Engineer: The target is a DUF4300 family protein from Agathobacter, possibly a single domain of it: IRRKRALRMINILKKTFSDNWKKYGFQIDSNCISLISIAIYDPDSDAMFVGHTGVLIKYSDYYLFVEKIAFEQPYQATKVNNMDELLSILSLRPEYFGEEKEAGPFVYNNGDYVGTLELQG

The starting minibinder is: MIEDELDEALDDAIELLKKVAKNPDLSPKKIELLADAGKDIAELVVYKPMEKGKKKGKGKEEEEEEEEELEARLEILKKHRERFEEFLEE

In silico complex, binder last:
Amino acid sequence: IRRKRALRMINILKKTFSDNWKKYGFQIDSNCISLISIAIYDPDSDAMFVGHTGVLIKYSDYYLFVEKIAFEQPYQATKVNNMDELLSILSLRPEYFGEEKEAGPFVYNNGDYVGTLELQG
Amino acid sequence: MIEDELDEALDDAIELLKKVAKNPDLSPKKIELLADAGKDIAELVVYKPMEKGKKKGKGKEEEEEEEEELEARLEILKKHRERFEEFLEE
Repeated sequence: IRRKRALRMINILKKTFSDNWKKYGFQIDSNCISLISIAIYDPDSDAMFVGHTGVLIKYSDYYLFVEKIAFEQPYQATKVNNMDELLSILSLRPEYFGEEKEAGPFVYNNGDYVGTLELQG
Repeated sequence: MIEDELDEALDDAIELLKKVAKNPDLSPKKIELLADAGKDIAELVVYKPMEKGKKKGKGKEEEEEEEEELEARLEILKKHRERFEEFLEE
């Protein structure tokens, strides 16, 4: 019952995320810039929050992902060729993952779900 | 209403973000600006919808706190607008 309720809440929160980005993301749409969000589901509070955000910029032959990784860490700009490379880089960061049994984390390109990270390593 | 001001400020910030990002030349100031503004814009979009289900029995003190938070978010967007404009003039 709790697993079914958590799955239902996760689906509601994912839809809410996408619906709100449709309202605002229309003007951000993808031809040159996107906002990449890592959404983390917290089962203790039955809530989803944005754990990290970066700016993905499309240039003519590559992408640039611009971020502040954490308060104690540097600003960083990373050149990537595609979304899969970006997801791979993010999957190397354990801070987005819960201890063991959590759904997610979920990655959005503006309001579009593009993948769930699986911890590498 | 403040929600209308917030929507307008968000649109303005997004347009300026696009202008700053258009030039591929990088500098530390540009990277900081893009990262900071992008984070605040994305959190505002997500945060606003997550509050849409108002709680029953919401008190006057809670309503005042929500208004203060929205005002703070609006000021953050206006600050980024100023930073974007200064950067584009350089």

Analyst: All structures and binding outcomes here are computed; none is measured.

Engineer: What do K18→S and K48→M do to the binder?

Analyst: The candidate is predicted to bind more weakly. Serine keeps the helix 1 hydrogen bond to the target's Q27 backbone but loses lysine's contacts with I28 and I33. Loop residue 48 meets target Y24 either way. The pose shifts, and neither mutation can be blamed alone.

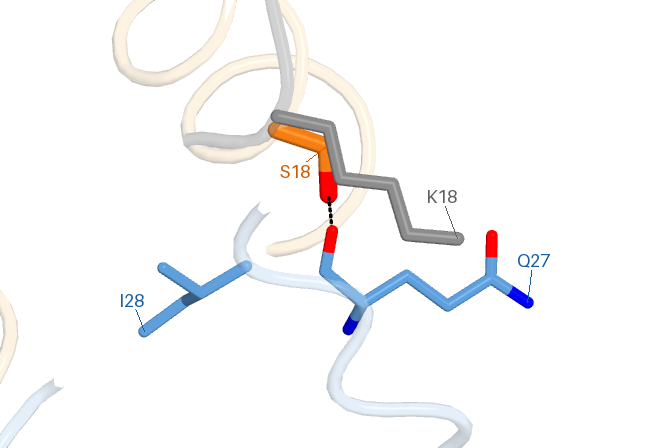
K18→S near target Q27 and I28, with the old binder overlaid on the new pose, the old side chain gray, the new orange and target residues blue. Only one of the repeated predictions is pictured each time, with dashes for its possible hydrogen bonds; the text counts only contacts that most of the models share.

Engineer: How about K22→W with G38→V?

Analyst: The calculation strongly disfavors them and cannot place the binder reliably. K22 only grazes target Y59. G38, in helix 2, lies near target L35, T53 and V55, where a branched side chain may not fit, though the tryptophan could also be responsible.

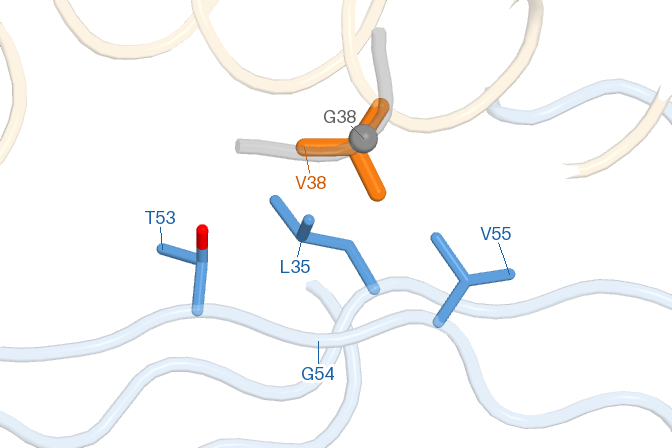
G38→V beside target L35, T53, G54 and V55.

Engineer: And D11→E with D36→Y?

Analyst: That is a poorer predicted binder. E11 reaches target Y24 in a shifted pose, but Y36 finds no steady partner, whereas the aspartate hydrogen-bonds to target Y75. Losing that bond may contribute.

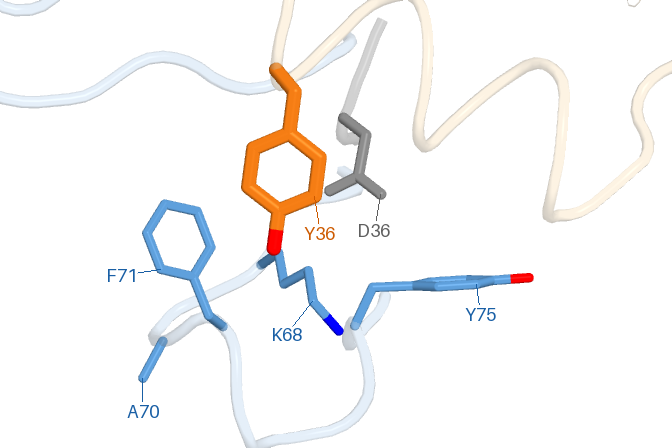
D36→Y with target K68, A70, F71 and Y75.

Engineer: What happens with the loop mutations L26→E and P49→F?

Analyst: They are computed to be unfavorable. F49 adds contacts with target K23 and Y24 and a backbone hydrogen bond to N20. Position 26 trades a nonpolar contact with target L64 for a hydrogen bond to Y59, and neighboring contacts disappear. Putting charge at a greasy site may cost more than these gains repay.

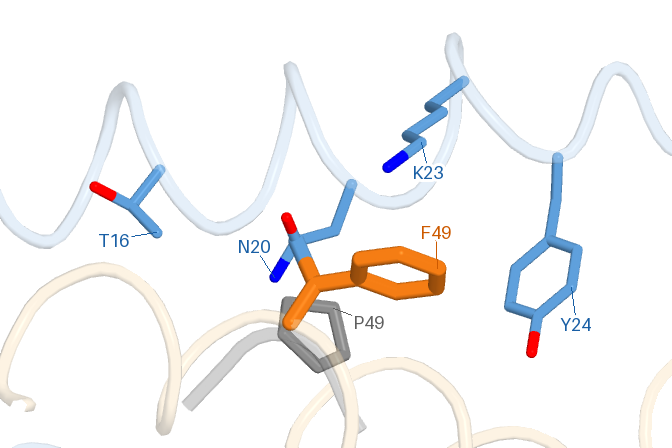
P49→F with target T16, N20, K23 and Y24.

Engineer: Does A21→M with A35→S change anything?

Analyst: Predicted binding weakens. In a shifted pose, M21 reaches target I28, I33, S34 and L35, giving up alanine's contacts with I57 and Y59. A35 sits against target V66, E67 and Y75, while the more polar serine makes only glancing contact. Either change could matter.

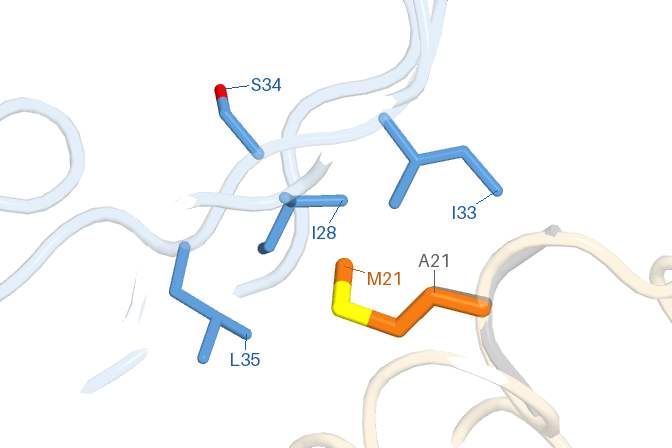
A21→M near target I28, I33, S34 and L35, with the old binder overlaid on the new pose.

Engineer: What about I14→L and V46→T?

Analyst: The prediction is essentially unchanged, so the starting design remains the running best. Position 14 switches from target I28 to F26. Threonine, shaped much like valine, keeps the contacts with target F17 and V50, and its backbone bonds to N20.

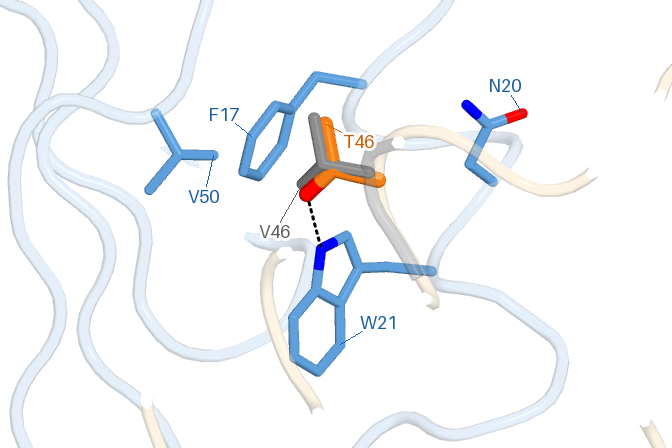
V46→T among target F17, N20, W21 and V50.

Engineer: How do E32→K and G38→P fare?

Analyst: This is a far poorer predicted binder, with no dependable pose. Lysine reverses the charge of a residue resting on target Y75, and proline both adds bulk and tends to break a helix. Either could disrupt helix 2's fit.

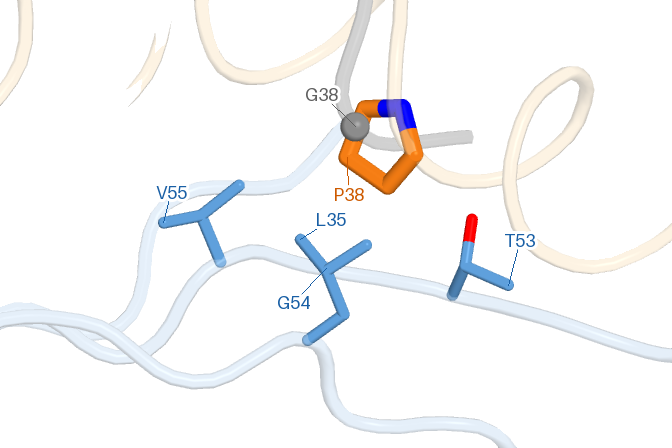
G38→P beside target L35, T53, G54 and V55.

Engineer: And E32→N alone?

Analyst: It is strongly disfavored by the calculation, again without a trustworthy pose. Asparagine is shorter than glutamate and less suited to a helix, so it may support the contact with target Y75 poorly. Since position 32 alone can do this, the previous result cannot be pinned on proline.

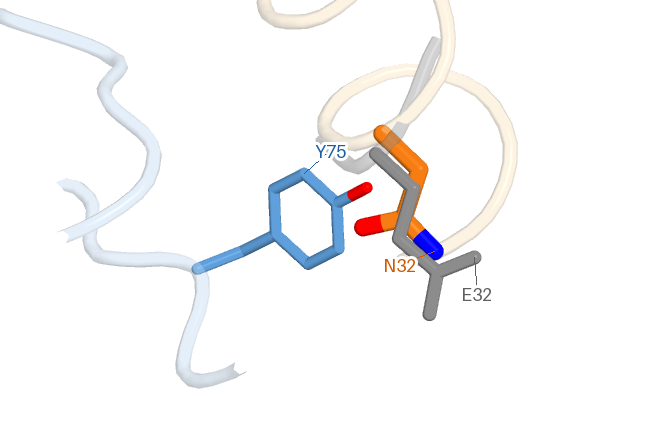
E32→N near target Y75.

Engineer: What comes of L17→Y with V46→L?

Analyst: The pair is predicted to bind more tightly and becomes the running best. Position 17 moves from target I33 to F26 and I28. Leucine keeps target F17 and V50 and adds M48 and F49. The pose shifts, bringing binder I14 to target Y24 and K18 to G25 and F26, while A21, P24 and L26 lose their earlier contacts. Both larger side chains plausibly cover nonpolar surface better, but their contributions cannot be separated.

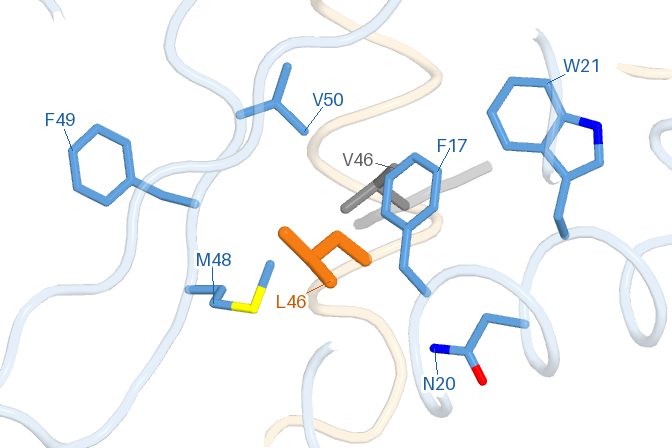
V46→L among target F17, N20, W21, M48, F49 and V50.

Engineer: On that design, what does M50→Q do?

Analyst: It is computed to be about neutral and is not kept. This loop methionine touches target L13 and M48 in the starting pose, but in the current one neither it nor glutamine has a steady partner.

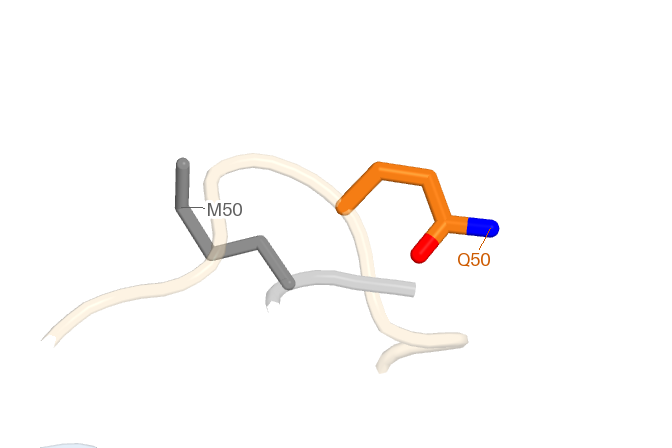
M50→Q, with no target residue close enough to draw.

Engineer: What about E15→D and A21→S?

Analyst: The calculation disfavors them. E15 only brushes target G25, and position 21 stays at the fringe of I28, S30 and I33, so their own contacts explain little. Both replacements are poorer helix formers, which might unsettle helix 1. Binder K18 also loses target F26.

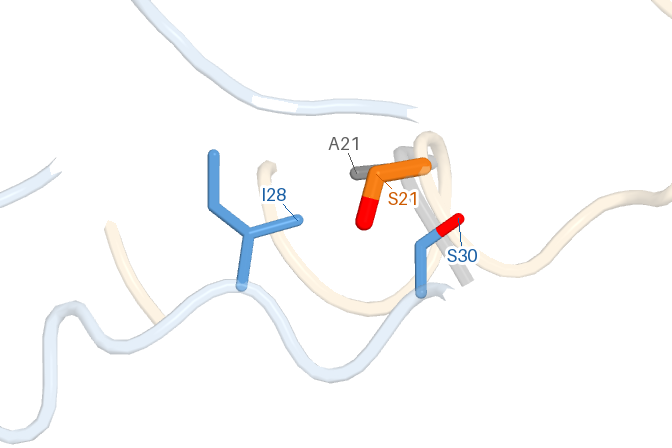
A21→S near target I28 and S30.

Engineer: And E43→W?

Analyst: This is a better predicted binder, and it becomes the running best. Glutamate hardly reaches target V50, whereas tryptophan lies against it. A broad ring probably suits that nonpolar surface better than a carboxylate. Elsewhere, binder D7 gains a hydrogen bond to target Y24, while K39 loses V50 and G51.

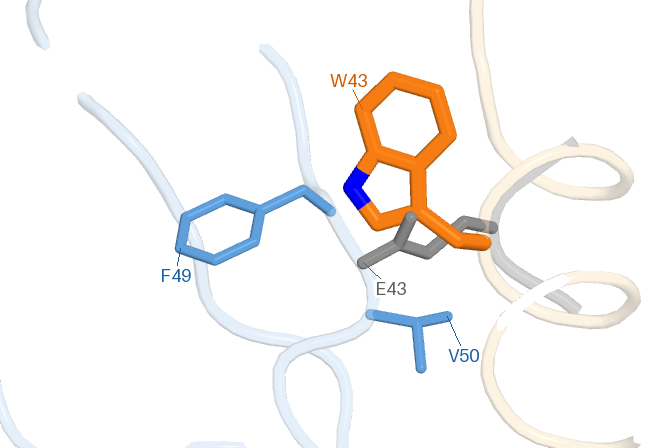
E43→W beside target F49 and V50.

Engineer: How does E32→M compare with that?

Analyst: Predicted binding is about level, so glutamate stays. Methionine still rests on target Y75, though the backbone hydrogen bond goes. Taken with asparagine's result in the earlier pose, this suggests that length or helix preference matters more than negative charge.

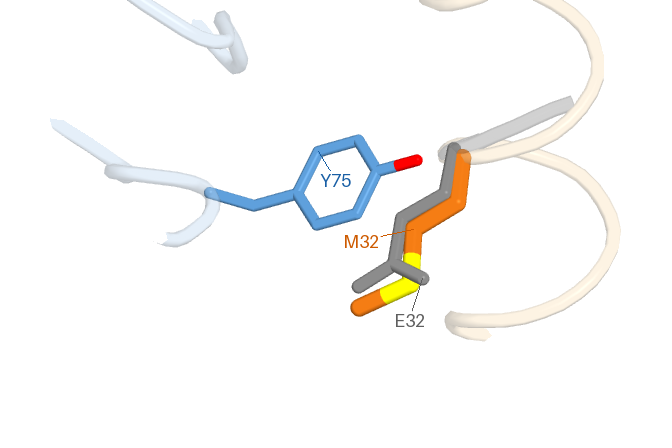
E32→M near target Y75.

Engineer: What about W43→S with V45→I?

Analyst: The candidate is predicted to bind more weakly. Isoleucine retains valine's contacts with target N20, W21 and Y24 and adds F26. Serine scarcely reaches target V50, which binder A42 and L46 also lose. Removing the ring is the likelier cause, given its earlier benefit, although V45→I is not tested alone.

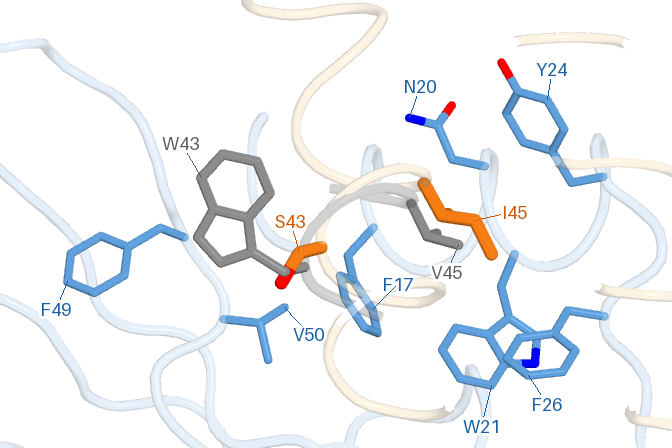
V45→I and W43→S with target F17, N20, W21, Y24, F26, F49 and V50.

Engineer: And D7→M with K39→E?

Analyst: They make little computed difference and are not carried forward. Methionine touches target Y24 without aspartate's hydrogen bond. Position 39 keeps its contact and hydrogen bond with target T53, probably because that bond uses the backbone and so survives a charge reversal.

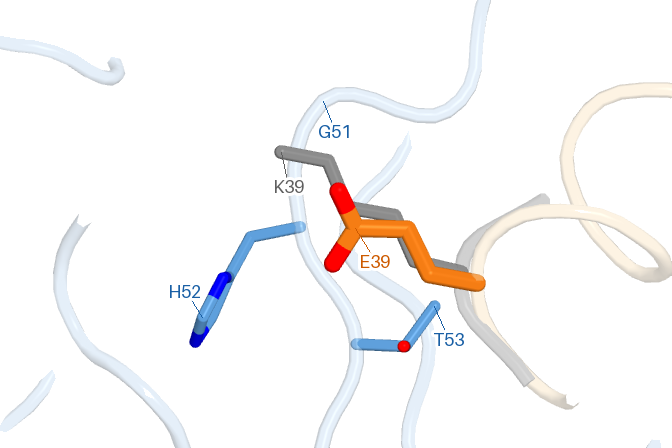
K39→E beside target G51, H52 and T53.

Engineer: What does D11→Y do?

Analyst: It leaves the prediction much the same, and the running best stands. Aspartate only skims target Y24, while tyrosine settles against it and hydrogen-bonds to the K23 backbone. The contacts do not explain why this brings no gain.

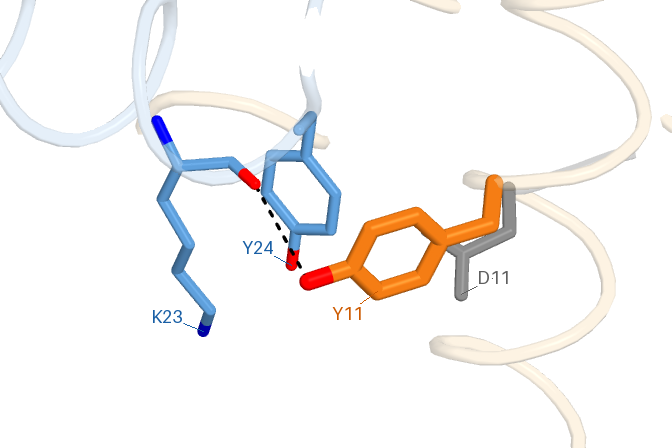
D11→Y beside target K23 and Y24.

Engineer: Which design is best overall?

Analyst: The one carrying L17→Y, V46→L and E43→W. It is a far better predicted binder than the start, with a confidently modelled interface: MIEDELDEALDDAIELYKKVAKNPDLSPKKIELLADAGKDIAWLVLYKPMEKGKKKGKGKEEEEEEEEELEARLEILKKHRERFEEFLEE

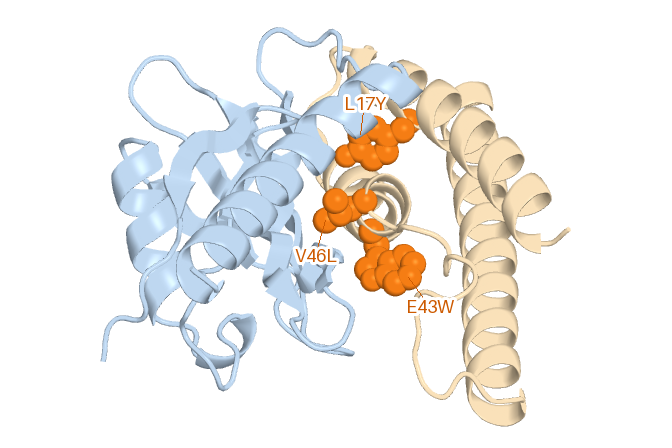
The final complex, with the target pale blue, the binder pale orange and the changed side chains as orange spheres.

Engineer: So what does this target want from a binder?

Analyst: The predictions favor broad nonpolar coverage by helices 1 and 2. On helix 2, they favor a large ring at 43 against target V50 and, in combination with Y17, leucine at 46 against target F17, M48, F49 and V50. Binder A42 and V45 extend that surface, with V45 meeting target N20, W21 and Y24.

On helix 1, binder L10, I14 and Y17 cover target Y24, F26 and I28, while the long K18 lies along F26 and Q27 and bonds to the G25 backbone. Binder L26, I31 and L34 supply aliphatic contacts around target I33. Position 32 appears to need a long, helix-friendly side chain against target Y75, such as glutamate or methionine. Positions 7, 11, 39 and 50 tolerate some change without predicted gain.

The clearest thing to avoid is asparagine at 32. Replacing G38 or A21, putting charge at 26, and shrinking 18 or 43 to serine also accompany poorer predictions, though that evidence comes from paired mutations.